Target, a bacterial Ig domain-containing protein from Photobacterium: MKKSILGIMLGVAAFSGTAMADLKLDVTPQKNGAWVIVEKAGMPQEGVQVSLHGQSYTTAENGRVFVYSTGEAARSVTIKATDNEGNSTSTKAFIPSNRS

Starting minibinder, 71 residues: SYNEVMAKKFRKWLKDNGYDTSELDDEEFVNLVKGFRIAIANGDLGVSPDASEDAIFAAMAPAYKEFLAQS

Structure prediction before any mutation:
Amino acid sequence: MKKSILGIMLGVAAFSGTAMADLKLDVTPQKNGAWVIVEKAGMPQEGVQVSLHGQSYTTAENGRVFVYSTGEAARSVTIKATDNEGNSTSTKAFIPSNRS
Amino acid sequence: SYNEVMAKKFRKWLKDNGYDTSELDDEEFVNLVKGFRIAIANGDLGVSPDASEDAIFAAMAPAYKEFLAQS
């Protein structure tokens, strides 16, 4: 079976016992965006596509990437990550305002 | 970690005040609290960073509800 997160794709997980913790997102918001760290089982993940506002970014060797959000108001956003094995996850973050 | 402790306290406060907390896991709550705390320090959410814990959580709650409602 391909693991299908949230019904978008069918997935089979030969390793289904631990699939719930595959990709983890650690988000540190700041003005103009957020730092995102992508890990799997505590190990940083290079080459992960991280998206916000329809823009895609790729994590560096240390599993980090900065994603931009240029809105004026403090706001809730959804950050999504997809690796090259088809695993995906999302999280929500709150970005501070740029005005103050 | 401080953010993990605050996230657990905020989840309990939300439950005690009638909010649904079932849609986010612990990691998502930590990310949420990090963002709210940074926003409060930035002058957002209308509460002083030096306010009581209950006042801070009460200020976070409307933003939490918006957080659940975003598409």

The binder's second and third helices and nearby loops face the target's strands at Lys24–Pro29, Ser76–Thr78 and Thr91–Phe94, along with loop residues including Pro96 and Ser97. All structures and binding changes here are computed predictions, not laboratory observations.

Each candidate is built from, and compared with, the current lead, initially the starting design. Replaced residues always belong to the binder, and their contact partners to the target.

## Candidate 1

Problem: Phe36 rests on target Phe94, Asp44 touches Ala74 and hydrogen-bonds to Ser97, and Glu66 grazes Ser76 and Phe94. What does Phe36Tyr + Asp44Glu + Glu66Gln do?

Solution: Predicted binding is essentially unchanged. Tyr36 keeps Phe94, Glu44 retains the bond to Ser97's backbone, and Gln66 makes no lasting contact. Elsewhere, the binder gains packing on Leu25, Lys92 and Ala93 but loses some on Pro96, changes that may cancel.

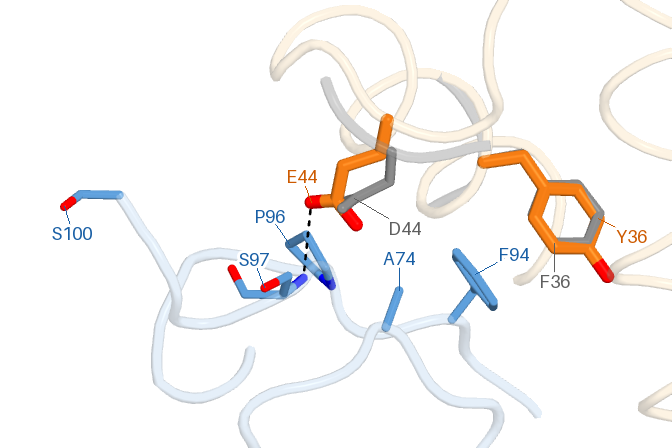
Asp44Glu and Phe36Tyr near target Phe94, Pro96 and Ser97, with old side chains gray, new ones orange and target residues blue. Throughout, dashed lines are the polar contacts of just the one model drawn; the text goes by what most predictions agree on, which may be fewer bonds.

## Candidate 2

Problem: Asn31, in helix 2, hydrogen-bonds to the backbone of target Leu25 and Val27, while Glu66 and Leu68 contribute little contact. How does Asn31Asp + Glu66Lys + Leu68Phe fare?

Solution: It is predicted to diminish binding sharply, leaving no reliable docking arrangement. Aspartate lacks asparagine's hydrogen-bond donor and brings negative charge near target Asp26, a plausible but unisolated cause.

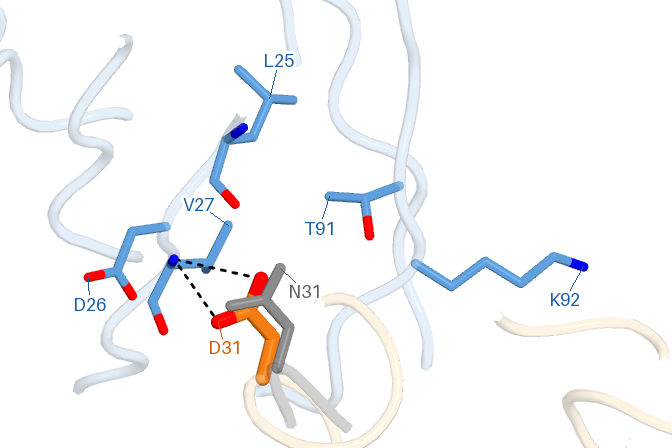
Asn31Asp beside target Leu25, Asp26 and Val27.

## Candidate 3

Problem: Glu27 touches target Lys24 and hydrogen-bonds to Leu25's backbone, Glu66 lies at the fringe, and Gln70 contacts Ser76. What follows from Glu27Asp + Glu66Asn + Gln70Phe?

Solution: The combination is predicted to boost binding and becomes the current lead. Asp27 trades the backbone bond for a salt bridge with Lys24, while Asn66 and Phe70 have no persistent partners. The shorter acid may meet the lysine better, though credit cannot be divided among the replacements.

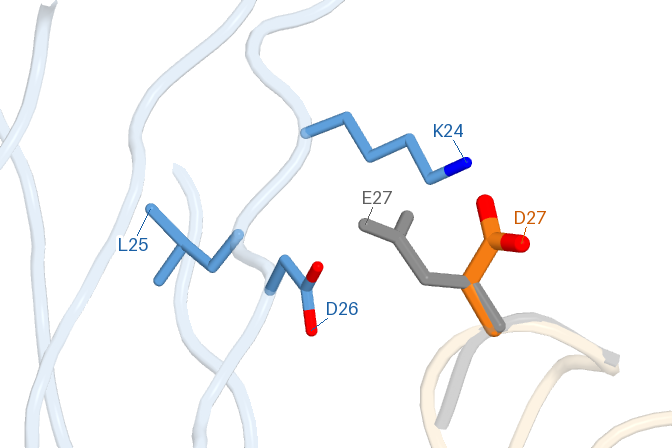
Glu27Asp with target Lys24, Leu25 and Asp26.

## Candidate 4

Problem: Phe67, in helix 3, lies against target Ser76, Lys92 and Ala93. What is the effect of Phe67Trp?

Solution: Predicted binding holds steady, and the lead stays. Trp67 still touches Ser76 and Lys92 and now hydrogen-bonds to Ala93's backbone. The larger ring apparently fits without net benefit.

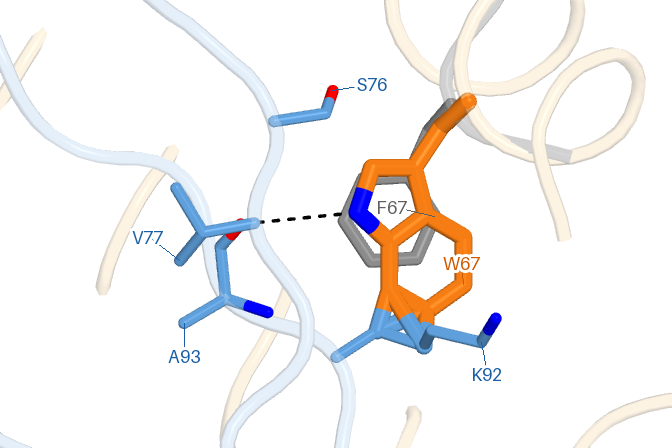
Phe67Trp among target Ser76, Lys92 and Ala93.

## Candidate 5

Problem: Ala63, also in helix 3, touches target Phe94. How does Ala63Val compare?

Solution: No real shift in binding is predicted. Val63 maintains the contact, while binder Leu24 lets go of target Lys92. A little more hydrophobic bulk seems tolerated but unrewarded.

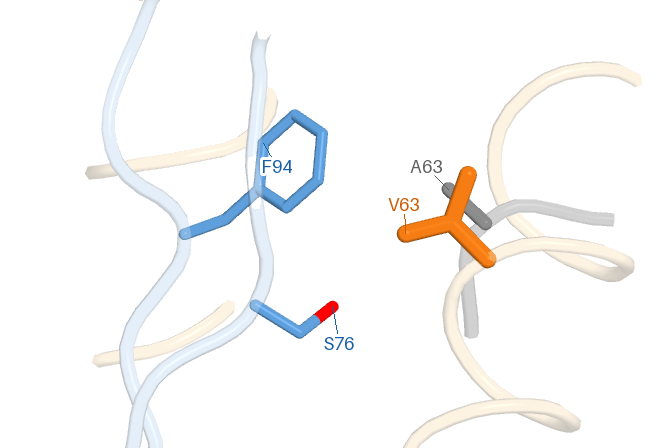
Ala63Val near target Ser76 and Phe94.

## Candidate 6

Problem: Glu28, in helix 2, leans on target Thr91. What happens with Glu28Asp?

Solution: Binding is predicted to stay level. Asp28 hydrogen-bonds to Thr91 and forms a salt bridge with Lys2, and binder Leu32 reaches Ala93. Such polar contacts may barely repay the cost of displacing water.

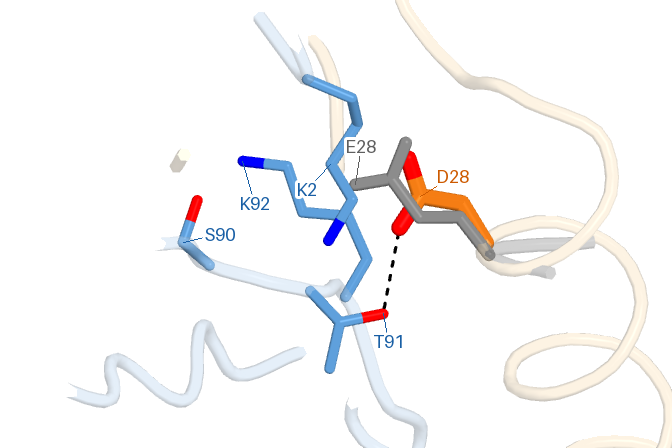
Glu28Asp with target Lys2 and Thr91.

## Candidate 7

Problem: Ile38, in helix 2, nestles against target Pro29 and Pro96. What does Ile38Met do?

Solution: This replacement is predicted to diminish binding. Met38 keeps Pro96 but loses Pro29, suggesting that branched isoleucine covers both rings better than a flexible, unbranched chain.

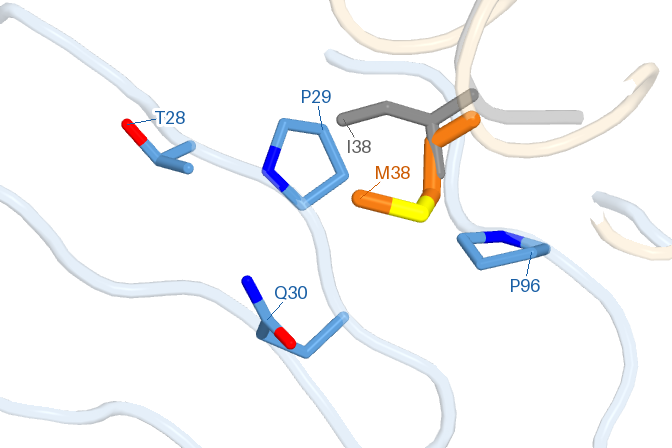
Ile38Met near target Pro29 and Pro96.

## Candidate 8

Problem: From the loop after helix 2, Leu45 contacts target Phe94. How does Leu45Ile fare?

Solution: It is predicted to diminish binding greatly. Ile45 has no stable contact with the target. Although the two residues are isomers, branching closer to the backbone probably spoils the reach to Phe94 or reshapes the loop.

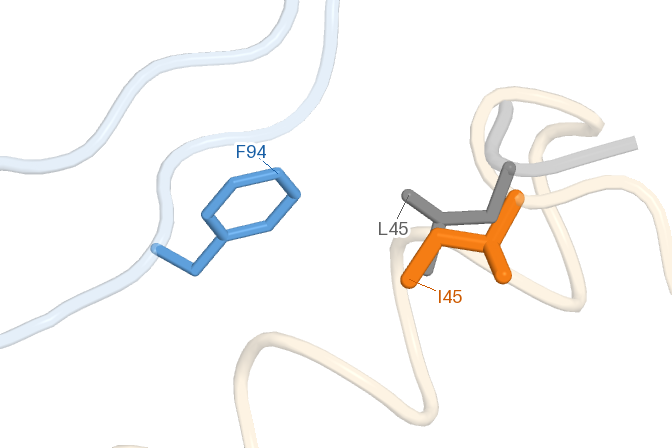
Leu45Ile and target Phe94.

## Candidate 9

Problem: Ile38 spans target Pro29 and Pro96, Asp44 bonds to Ser97, and Ala63 meets Phe94. What comes of Ile38Leu + Asp44Tyr + Ala63Tyr?

Solution: Together they are predicted to diminish binding severely, and the binder's placement becomes uncertain. The added rings might crowd the interface, but this candidate cannot identify the responsible replacement.

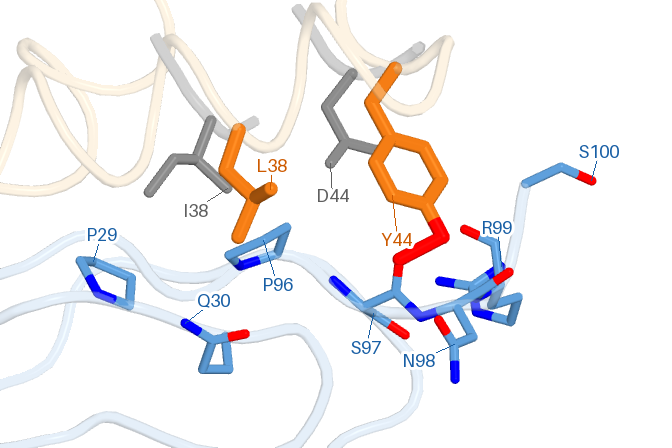
Asp44Tyr and Ile38Leu near target Pro29, Pro96 and Ser97.

## Candidate 10

Problem: Loop residue Asp44 touches target Ala74 and hydrogen-bonds to Ser97's side chain and backbone. What does Asp44Tyr do alone?

Solution: It too is predicted to diminish binding greatly, with no dependable pose, so it could account for the previous result. Since glutamate was tolerated in candidate 1, a carboxylate probably suits Ser97 better than a bulky ring does.

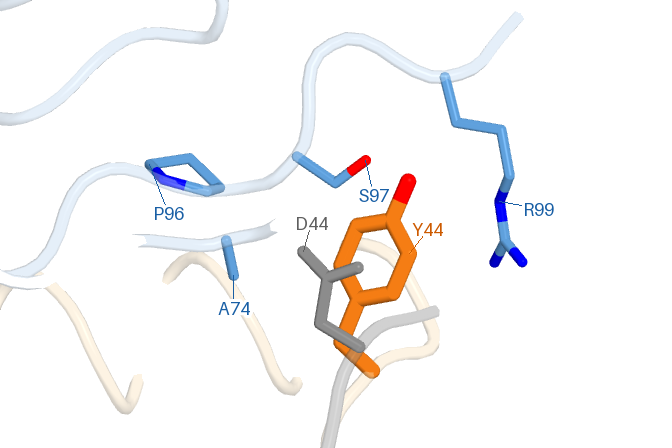
Asp44Tyr with target Ala74, Pro96 and Ser97.

## Candidate 11

Problem: Glu28 rests against target Thr91. What happens when Glu28Gly removes its side chain?

Solution: Predicted binding scarcely moves. Gly28 only brushes Thr91, and binder Leu24 loses target Lys92. With aspartate also neutral, this side chain appears dispensable.

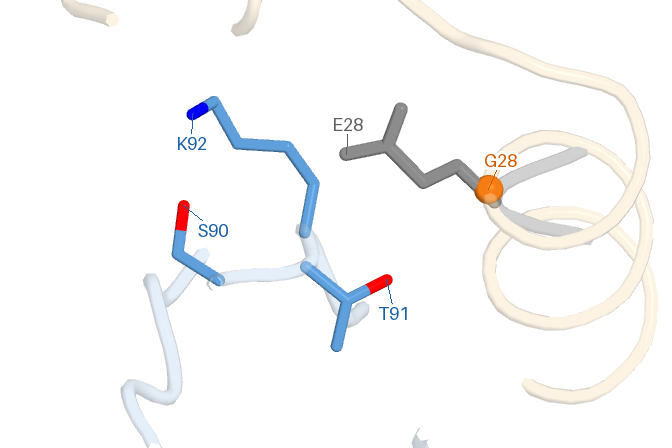
Glu28Gly near target Ser90, Thr91 and Lys92.

## Candidate 12

Problem: Asn42, at the end of helix 2, touches target Pro96 and hydrogen-bonds to Ser97's side chain and backbone. How does Asn42Thr compare?

Solution: The swap is predicted to diminish binding drastically, and no convincing complex emerges. Threonine is polar too, but its short, branched side chain probably cannot reproduce the amide's bonds.

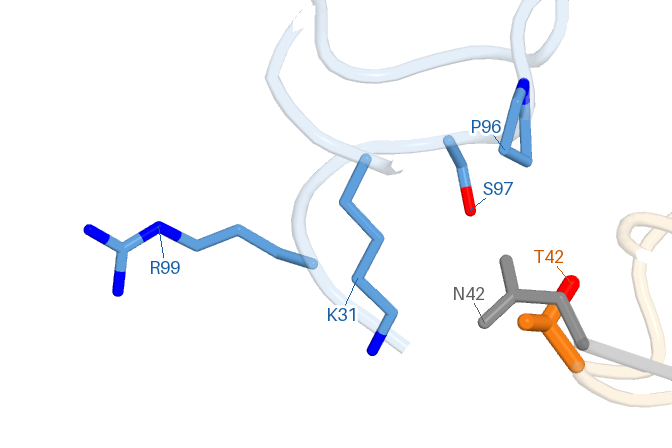
Asn42Thr with target Lys31, Pro96 and Ser97.

## Candidate 13

Problem: Asp27 forms a salt bridge with target Lys24. What is the effect of Asp27Ala?

Solution: Alanine is predicted to diminish binding. It hardly reaches Lys24, and binder Leu24 and Ala63 lose their contacts with target Lys92 and Phe94, respectively. The charge pair likely helps seat the binder.

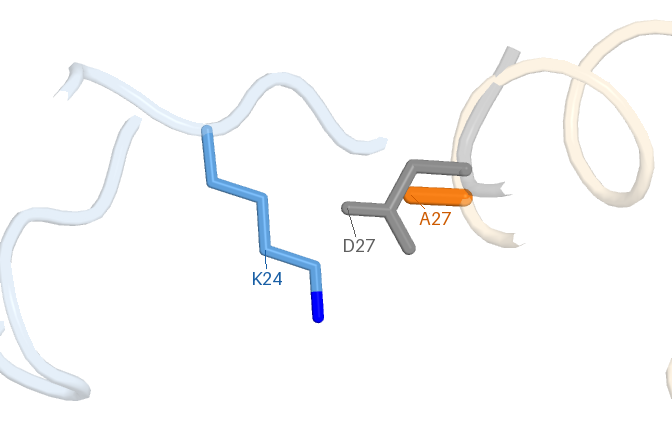
Asp27Ala opposite target Lys24.

## Candidate 14

Problem: Asn31 hydrogen-bonds to target Leu25, Val27 and Thr91, Ile38 covers Pro29 and Pro96, and Ala39 touches Phe94 and Pro96. What does Asn31Ile + Ile38Met + Ala39Phe do?

Solution: This set is predicted to diminish binding steeply, with no trustworthy placement. Ile38Met was already unfavorable alone. In addition, isoleucine's side chain cannot hydrogen-bond, and phenylalanine may overfill alanine's space.

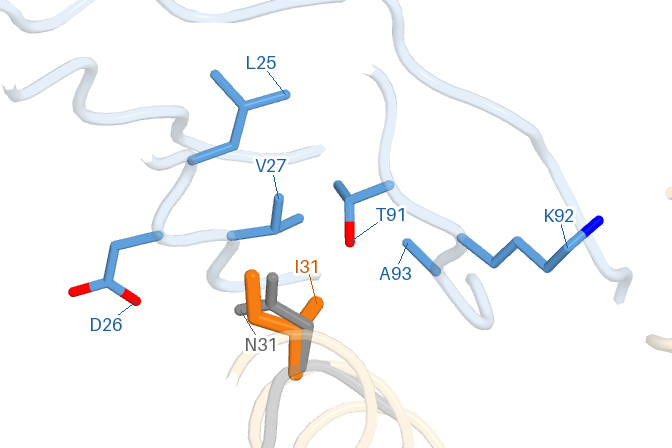
Asn31Ile, overlaid on the lead's pose, near target Leu25, Val27 and Thr91.

## Candidate 15

Problem: Phe67 sits against target Ser76, Lys92 and Ala93. What follows from Phe67His?

Solution: Histidine is predicted to boost binding substantially, making this the current lead. His67 preserves the packing and adds a hydrogen bond to Ser76. Binder Phe70 now reaches Ser76, Leu68's backbone bonds to Lys92, and Asn42 touches Lys31, although the binder loses its Thr91 contacts and Leu24's contact with Lys92. A compact polar ring seems to satisfy Ser76's hydroxyl as neither phenylalanine nor tryptophan did.

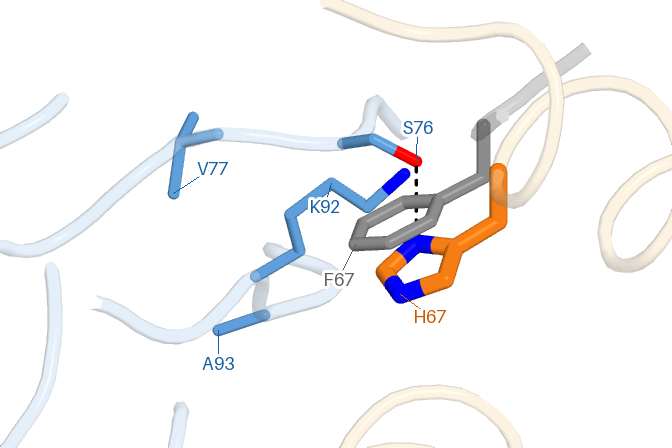
Phe67His among target Ser76, Val77, Lys92 and Ala93.

## Candidate 16

Problem: Phe36 contacts target Phe94, Leu68's backbone bonds to Lys92, and Phe70 lies across Ser76, Val77 and Lys92. How does Phe36Arg + Leu68Glu + Phe70Leu fare?

Solution: The trio is predicted to diminish binding heavily. Arg36 merely skims Phe94, while Glu68 and Leu70 disengage. The binder regains Thr91 contacts but loses others at Lys24, Thr28 and Pro96. Lost aromatic packing may contribute, though no replacement is isolated.

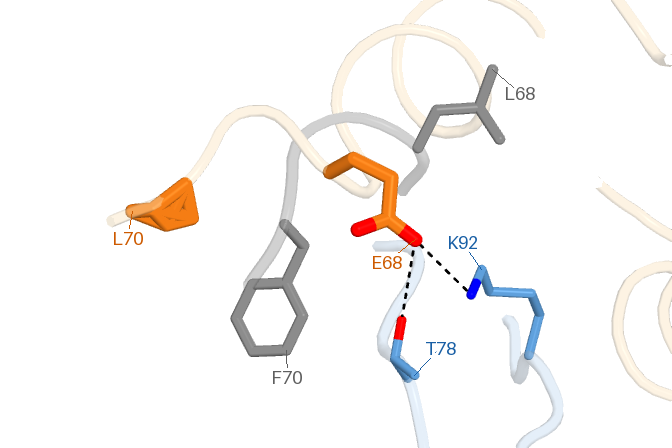
Phe70Leu and Leu68Glu near target Thr78 and Lys92, with the old binder overlaid on the new pose.

## Candidate 17

Problem: Asn31 bonds to the target backbone at Leu25 and Val27, Lys34 pairs with Asp26 and bonds to Val27 and Thr28, and His67 bonds to Ser76. What does Asn31Trp + Lys34Ser + His67Trp do?

Solution: These replacements are predicted to diminish binding markedly, leaving the pose unresolved. They remove polar groups that engaged separate target strands, which probably matters, but their individual shares are unknown.

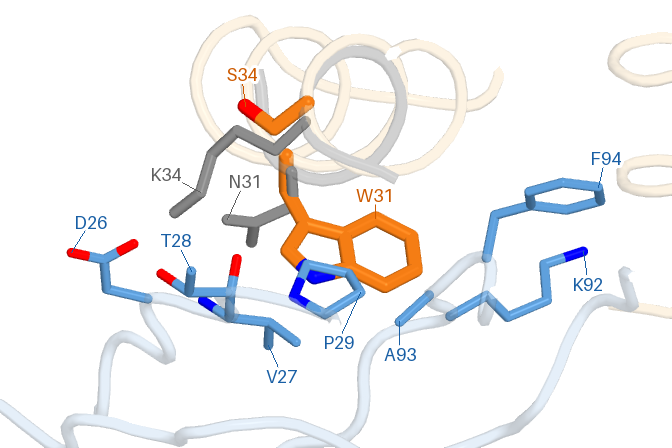
Asn31Trp and Lys34Ser, overlaid on the lead's pose, near target Asp26, Val27 and Thr28.

## What this target wants

The best design overall is candidate 15, carrying Glu27Asp + Glu66Asn + Phe67His + Gln70Phe. Its interface is modelled with confidence, and it is predicted to bind far better than the starting design.

Final sequence: SYNEVMAKKFRKWLKDNGYDTSELDDDEFVNLVKGFRIAIANGDLGVSPDASEDAIFAAMAPAYKNHLAFS

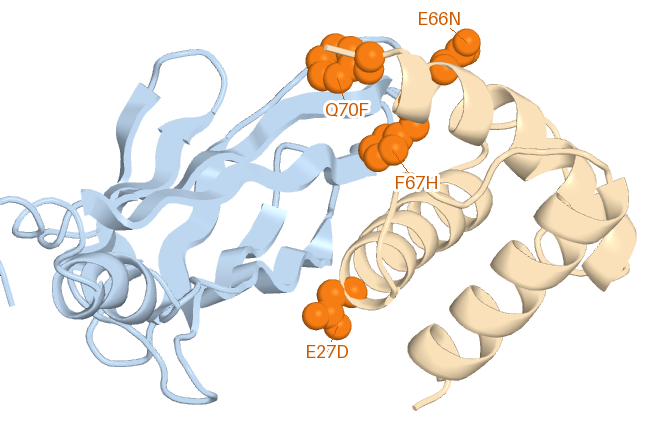
The final complex, with the target pale blue, the binder pale orange and side chains that differ from the start as orange spheres.

Along the target's Lys24–Thr28 strand, the predictions favor polar partners: binder Asp27 for Lys24, Asn31 for the exposed backbone, and Lys34 for Asp26 and Thr28. The evidence for Asn31 and Lys34 comes only from contacts and combined replacements.

Around target Pro29, Phe94 and Pro96, they favor closely fitted hydrophobic side chains, especially binder Ile38 and Leu45, supported by a ring at position 36 and small residues at 39 and 63. Target Ser97 is best served by the binder's amide at 42 and an acid at 44. At target Ser76, binder His67 gives the largest predicted gain, with Phe70 packing alongside. Binder position 28 appears permissive.

The predictions argue against removing the charge at binder position 27, putting tyrosine at 44, or assuming that similar residues are interchangeable: Ile38Met, Asn42Thr and Leu45Ile are each predicted to diminish binding.